Q: The target is the cyanobacterial phycobilisome degradation protein NblA: MNVISQIAKQALATGYLTLEAEERLRLLLQQTEYGLEDFQAFMLLQKEAMKGRVRQESRELWRSHQHITAAV

The starting nanobody, numbered sequentially, is: QVQLQESGGGLVQPGSSLRLSCAASGFNFGEYLMHWVRQAPGKGPEWVSSISGKYGAKNYATSVKGRFSISRDNPSKTLYLQMNSLRPEDSAVYYCAAIYIASDSLLLEDIDYRGQGTQVTVSS

Folding the sequences together gives this model.
Amino acid sequence: MNVISQIAKQALATGYLTLEAEERLRLLLQQTEYGLEDFQAFMLLQKEAMKGRVRQESRELWRSHQHITAAV
Amino acid sequence: QVQLQESGGGLVQPGSSLRLSCAASGFNFGEYLMHWVRQAPGKGPEWVSSISGKYGAKNYATSVKGRFSISRDNPSKTLYLQMNSLRPEDSAVYYCAAIYIASDSLLLEDIDYRGQGTQVTVSS
Repeated sequence: MNVISQIAKQALATGYLTLEAEERLRLLLQQTEYGLEDFQAFMLLQKEAMKGRVRQESRELWRSHQHITAAV
Repeated sequence: QVQLQESGGGLVQPGSSLRLSCAASGFNFGEYLMHWVRQAPGKGPEWVSSISGKYGAKNYATSVKGRFSISRDNPSKTLYLQMNSLRPEDSAVYYCAAIYIASDSLLLEDIDYRGQGTQVTVSS
């Protein structure tokens, strides 16, 4: 099963990576066996995120937290 | 300043071994998934192998599995690729690269974290 590829392709299609999907990608990339198709899909997700075509929920929350923390 | 510098390439005979090194600086090396990509003339980049930072999990492309071994030494911020039983089709420029994956975050930014590469040429 190409689980990393499935998650990455869904995020590419919607333009958004949720907290849940990100957590799954983190664990899969760190702990499981995957192949070329999975890694290529993840690299495409990263490239498209850098172009602004995919947003990360975690990154949006992190920026909000930094603004709140800096204001305190 | 993020820097990655590959070394250890060369011209060798089929069946030979080479060990590539990648010296890293300017980032928290242990929080990055490190990987090797190779590019032969006229071809697109090909993923070779990766190693996670936290768990040290290793993954390989089918074409190199059983012949190549990836490793890292986090204190010295160095990534390695041991290449055994080299074949002419392994000839390429080899690049190391990094992806930020911490226990609680994943950064998708495409930061150009790869060096100039090191040439591996396997010829009879």

A: All structures and effects on binding here are predicted, not measured.

Q: What does H35L+N59W+S105N+E109D do to the binder?

A: It is predicted to impair binding. Originally, H35 touches target F39 and M43, N59 hydrogen-bonds to the backbone of target T32 and Y34, and E109 forms a salt bridge with target R59, while S105 is peripheral. The mutant cannot be placed reliably, so the cause is unclear.

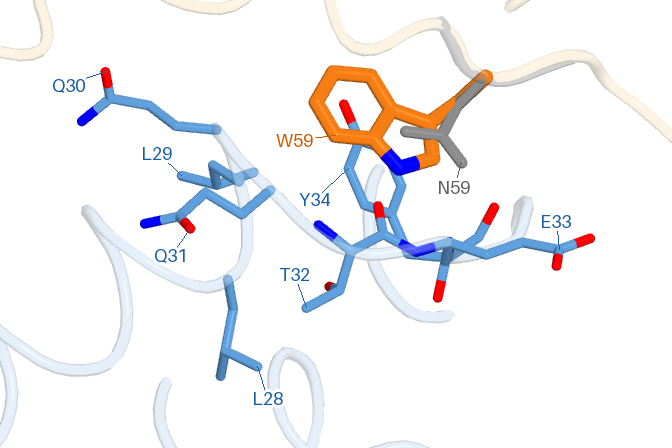
N59W overlaid on the earlier pose near target L28 to Y34, with the old side chain gray, the new orange and the target blue. Here and below, any dashes link polar atoms that lie close in one sampled model; only those that persist from model to model count as bonds in the text.

Q: And H35W alone, in CDR1?

A: The predicted effect is probably negative. Tryptophan may be too bulky beside target F39 and M43, though there is no dependable pose to check.

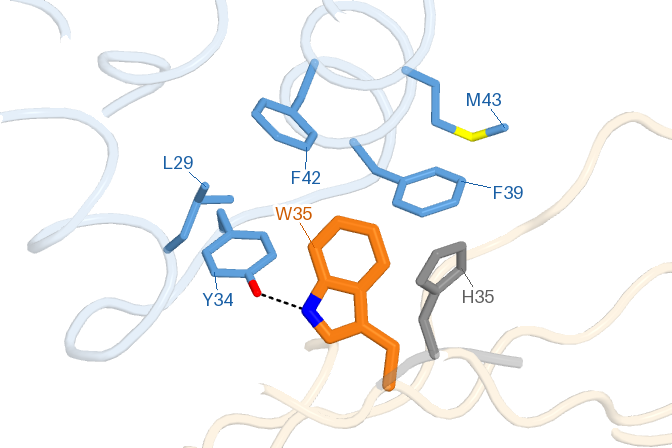
H35W near target Y34, F39 and M43.

Q: What about D104R in CDR3?

A: Predicted affinity falls. D104 only grazes target R26, but arginine would bring like charges together. With the binder's position uncertain, that repulsion is an inference.

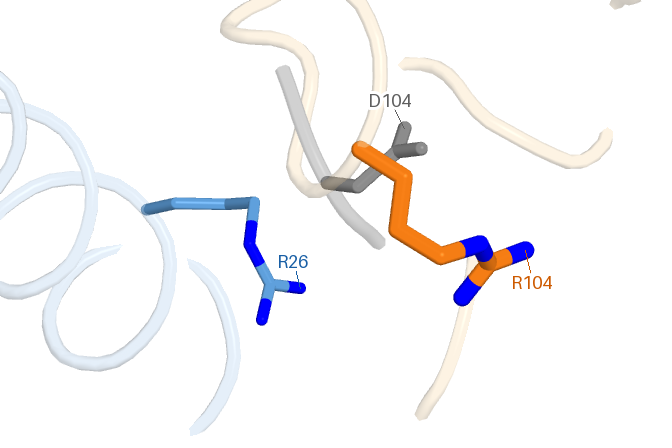
D104R beside target R26.

Q: How does H35W+S50L+N59H+L106V fare?

A: The calculation disfavors it and finds no convincing pose. S50L removes a hydroxyl that bonds to target Y34, N59H alters another partner of that tyrosine, and L106V shortens a side chain lying against target E22, L25, R26 and F42. Their effects cannot be separated from each other or from H35W.

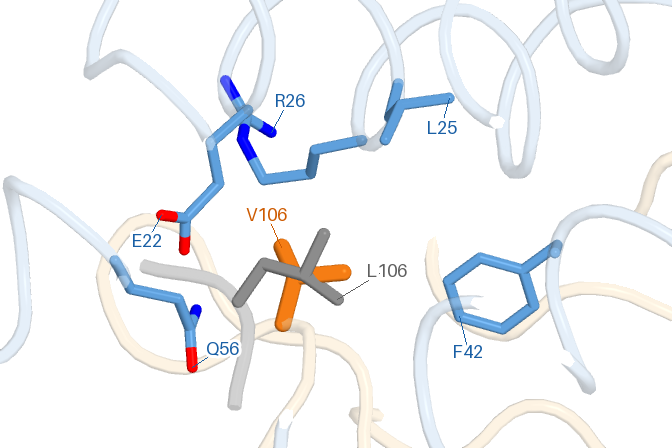
L106V among target E22, L25, R26 and F42.

Q: And D104K?

A: This is predicted to destabilize the complex. The pose is again unresolved, but both lysine and arginine suggest that positive charge is unwelcome near target R26. The starting sequence remains the template.

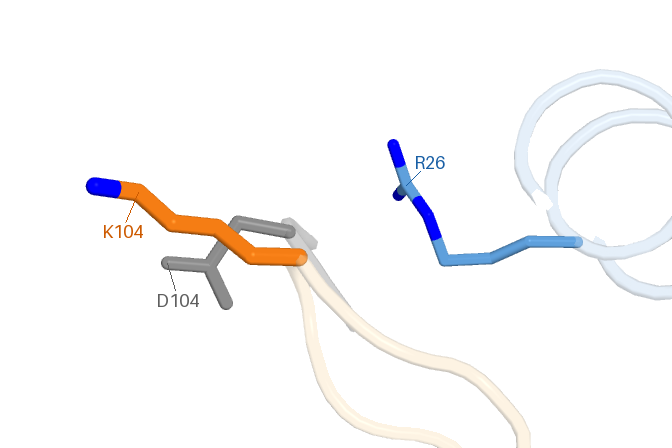
D104K beside target R26.

Q: What happens next door, with S103E?

A: Predicted affinity rises, and this design becomes the template. Both residues bond to target R26 through their backbone, so the contacts do not explain the gain. Attraction between glutamate and that arginine is one possibility.

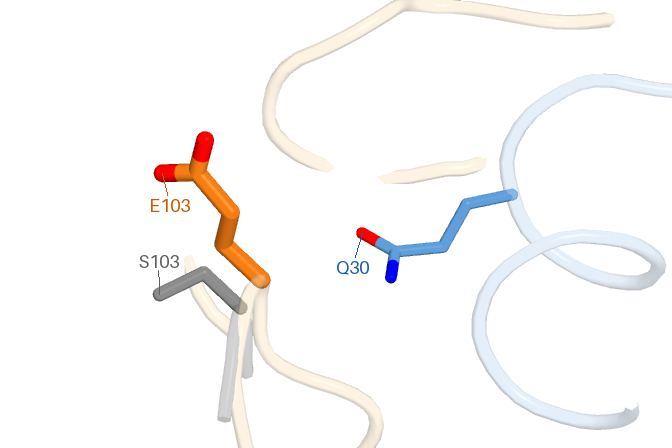
S103E near target Q30.

Q: What does adding H35Y+A102G+L107F+L108A do?

A: It is predicted to improve binding, and all four mutations join the template. CDR3 rearranges: F107 takes over from L108 on the largely hydrophobic patch of target F42, L45, A49 and Q56, also reaching Q46, while A108 sits at the edge. The backbones of G102 and D104 bond to target R26, and Y35 keeps histidine's contacts with target F39 and M43. No single mutation can take the credit.

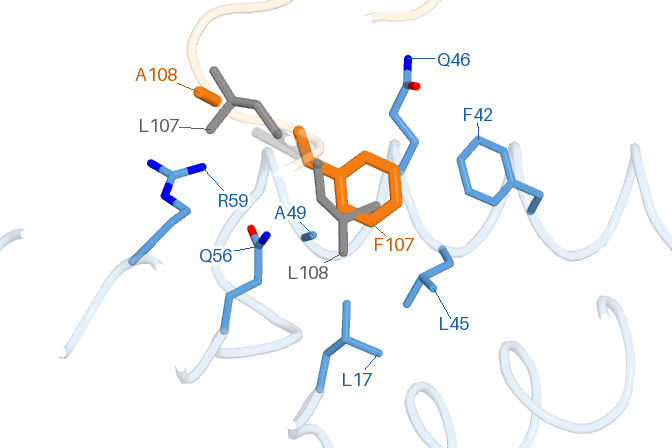
L107F+L108A near target F42, L45, Q46 and A49.

Q: What about E103R?

A: The predicted effect is negative. Either side chain only brushes target R26, and binder N59 loses its bond to target T32. Repulsion from the target's arginine could contribute, consistent with glutamate being favored over serine.

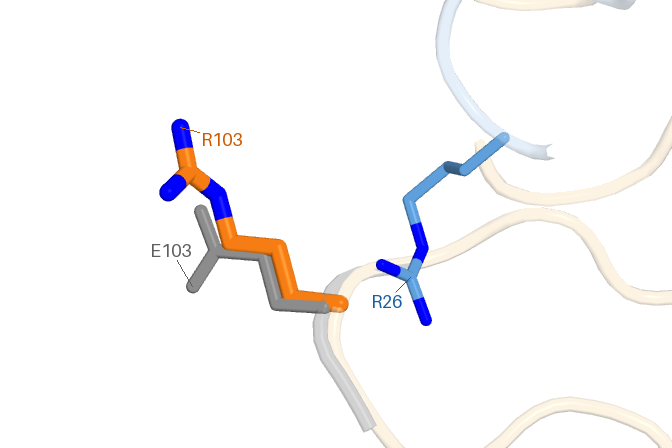
E103R beside target R26.

Q: And Y55I+N59M+E103Y+A108Y?

A: The calculation strongly disfavors it. The binder gives up the Y55 ring against target Q30 and Q31 and the hydrogen-bonding amide of N59, while two peripheral positions become bulky. No trustworthy pose shows which matters most.

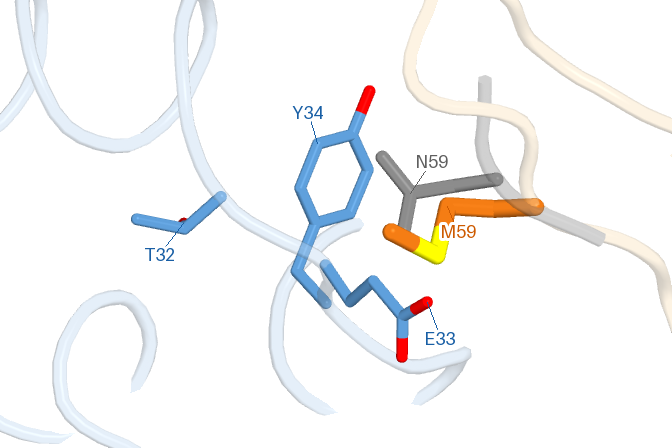
N59M near target T32, E33 and Y34.

Q: How does F107D fare?

A: Predicted affinity falls sharply. Phenylalanine covers the patch around target F42 and L45, whereas aspartate holds no lasting contact, and nearby backbone bonds to target E22 and R26 disappear. A small, charged side chain is presumably a poor match for that greasy surface.

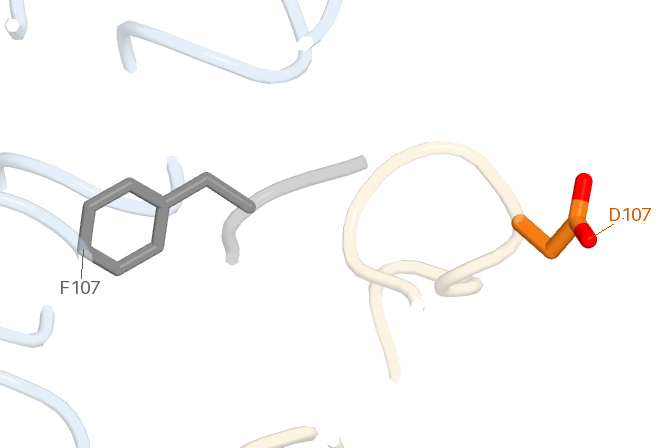
F107D, with the old binder overlaid on the new pose.

Q: What about its neighbor, L106T?

A: It is predicted to impair binding. Threonine still touches target E22 but loses leucine's contacts with target R26 and F42 and the backbone bond to E22. Binder I101 picks up those two side chains, apparently without making up for the longer leucine.

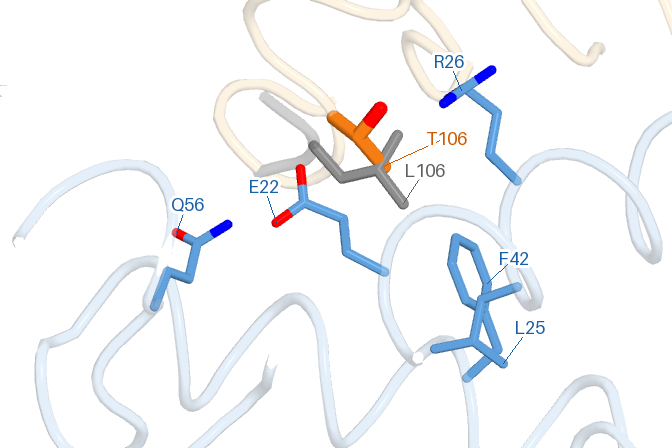
L106T among target E22, R26, F42 and Q56.

Q: And returning to alanine with G102A?

A: The predicted effect is strongly negative. Position 102 keeps its backbone bond to target R26, but those from I101 to target Q30 and from D104 to target R26 are lost. The rearranged loop may need a backbone shape that glycine adopts more easily.

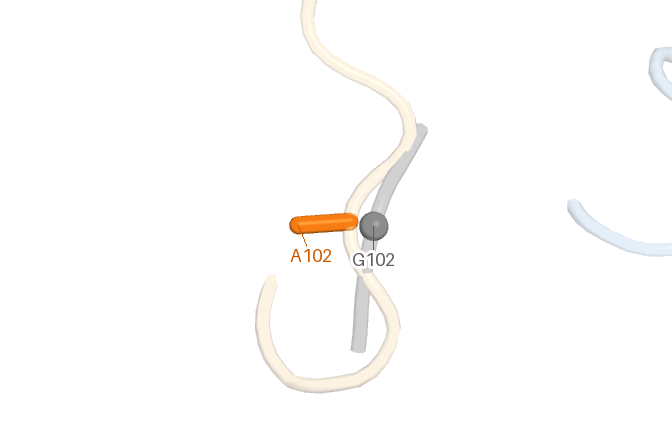
G102A in close-up.

Q: What does Y35H+S52T+L106F+F107G do?

A: It is predicted to destabilize the complex greatly, leaving no reliable pose. Removing the F107 ring is a plausible cause, but the design also alters S52, which bonds to the backbone of target Q30, along with the contact residues Y35 and L106.

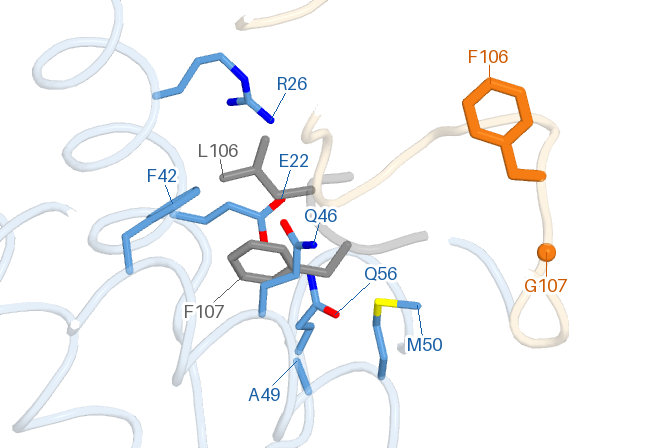
L106F+F107G overlaid on the earlier pose near target E22, R26, F42 and Q46.

Q: And F107Y?

A: The calculation disfavors it. Tyrosine leaves the patch around target F42 and L45 and merely skims target R59. Its hydroxyl is probably costly to bury there, so an aromatic ring alone seems insufficient.

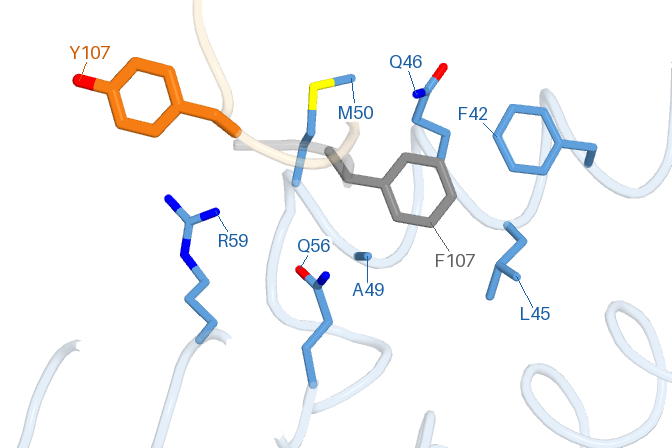
F107Y with target F42, L45, A49 and R59.

Q: What about I111N, further along CDR3?

A: This is predicted to stabilize the complex, and it becomes the template. Isoleucine has no persistent target contact, while asparagine lightly touches target Q46 and M50. Binder I99 trades target F39 for Q46, and L106 loses target F42. A polar residue may suit this rim, but the contacts offer no clear explanation.

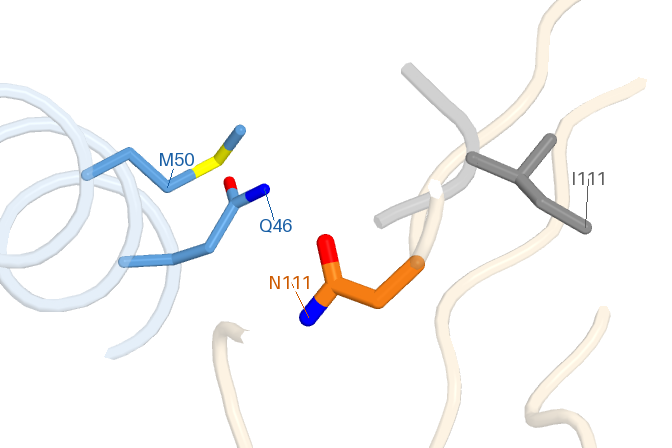
I111N near target Q46 and M50.

Q: How does N59I in CDR2 fare?

A: Predicted affinity falls steeply. Isoleucine rests against target Y34, G35 and F39, but cannot replace the amide's bonds to the backbone of target T32 and Y34. Binder S50 and S52 lose their hydrogen bonds too, suggesting that N59 organizes this polar network.

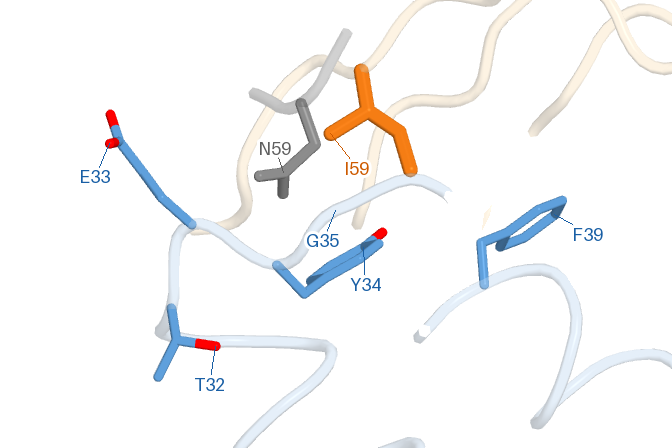
N59I with target T32, Y34, G35 and F39.

Q: And Y35H+G102A+F107P+A108L?

A: It is strongly disfavored by the calculation. L108 reclaims the patch around target F42 and L45, while P107 hardly reaches the target. The backbone bonds of I101 and D104 vanish, as with G102A alone, so filling the patch does not appear to be enough.

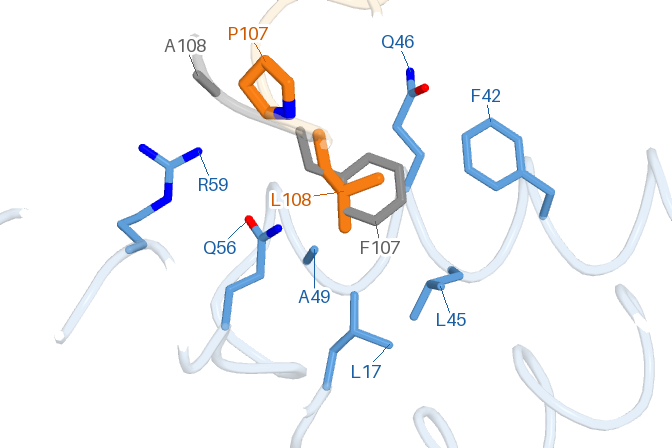
F107P+A108L near target F42, L45, A49 and R59.

Q: What does N59M do alone?

A: It is predicted to impair binding severely. Methionine touches target Y34 but makes neither of asparagine's hydrogen bonds, and the salt bridge from binder K65 to target E33 breaks. As with isoleucine, hydrophobic contact seems a poor substitute for the amide.

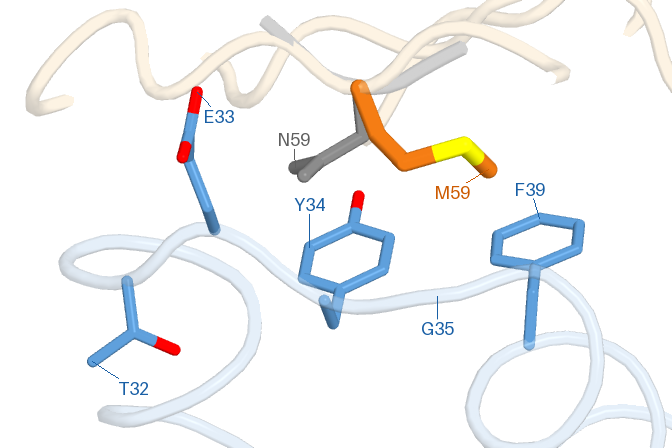
N59M with target T32, E33 and Y34.

Q: Which design is best overall?

A: The template carrying H35Y+A102G+S103E+L107F+L108A+I111N. The calculation favors it far above the start, with moderate confidence in its interface. Its sequence is: QVQLQESGGGLVQPGSSLRLSCAASGFNFGEYLMYWVRQAPGKGPEWVSSISGKYGAKNYATSVKGRFSISRDNPSKTLYLQMNSLRPEDSAVYYCAAIYIGEDSLFAEDNDYRGQGTQVTVSS

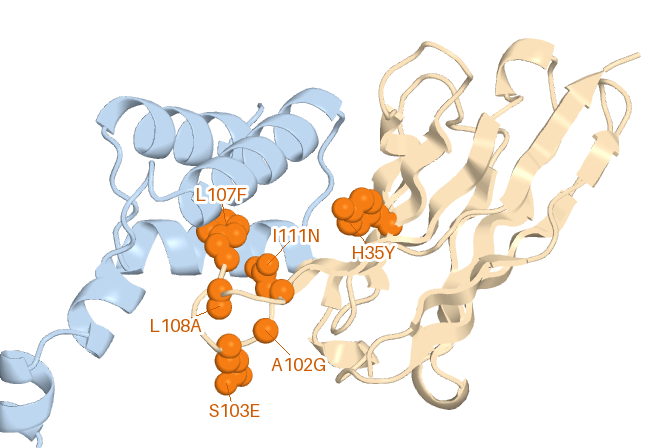
The final complex, with the target pale blue, the binder pale orange and mutated side chains as orange spheres.

Q: What does this target want from a binder?

A: The predictions favor a hydrophobic anchor in CDR3 and a polar network in CDR2. The anchor is F107 on the patch formed by target L17, F42, L45 and A49, supported by leucine at 106 and glycine at 102. The network centers on N59 bonding to the backbone of target T32 and Y34, with S50 and S52 alongside. Between them, binder Y35, W47 and I99 cover the surface around target F39 and M43.

At the rim, the predictions prefer glutamate at binder position 103 and asparagine at 111. They disfavor positive charge at 103 or 104, aspartate or tyrosine at 107, threonine at 106, alanine at 102 in the rearranged loop, and hydrophobic replacements for N59.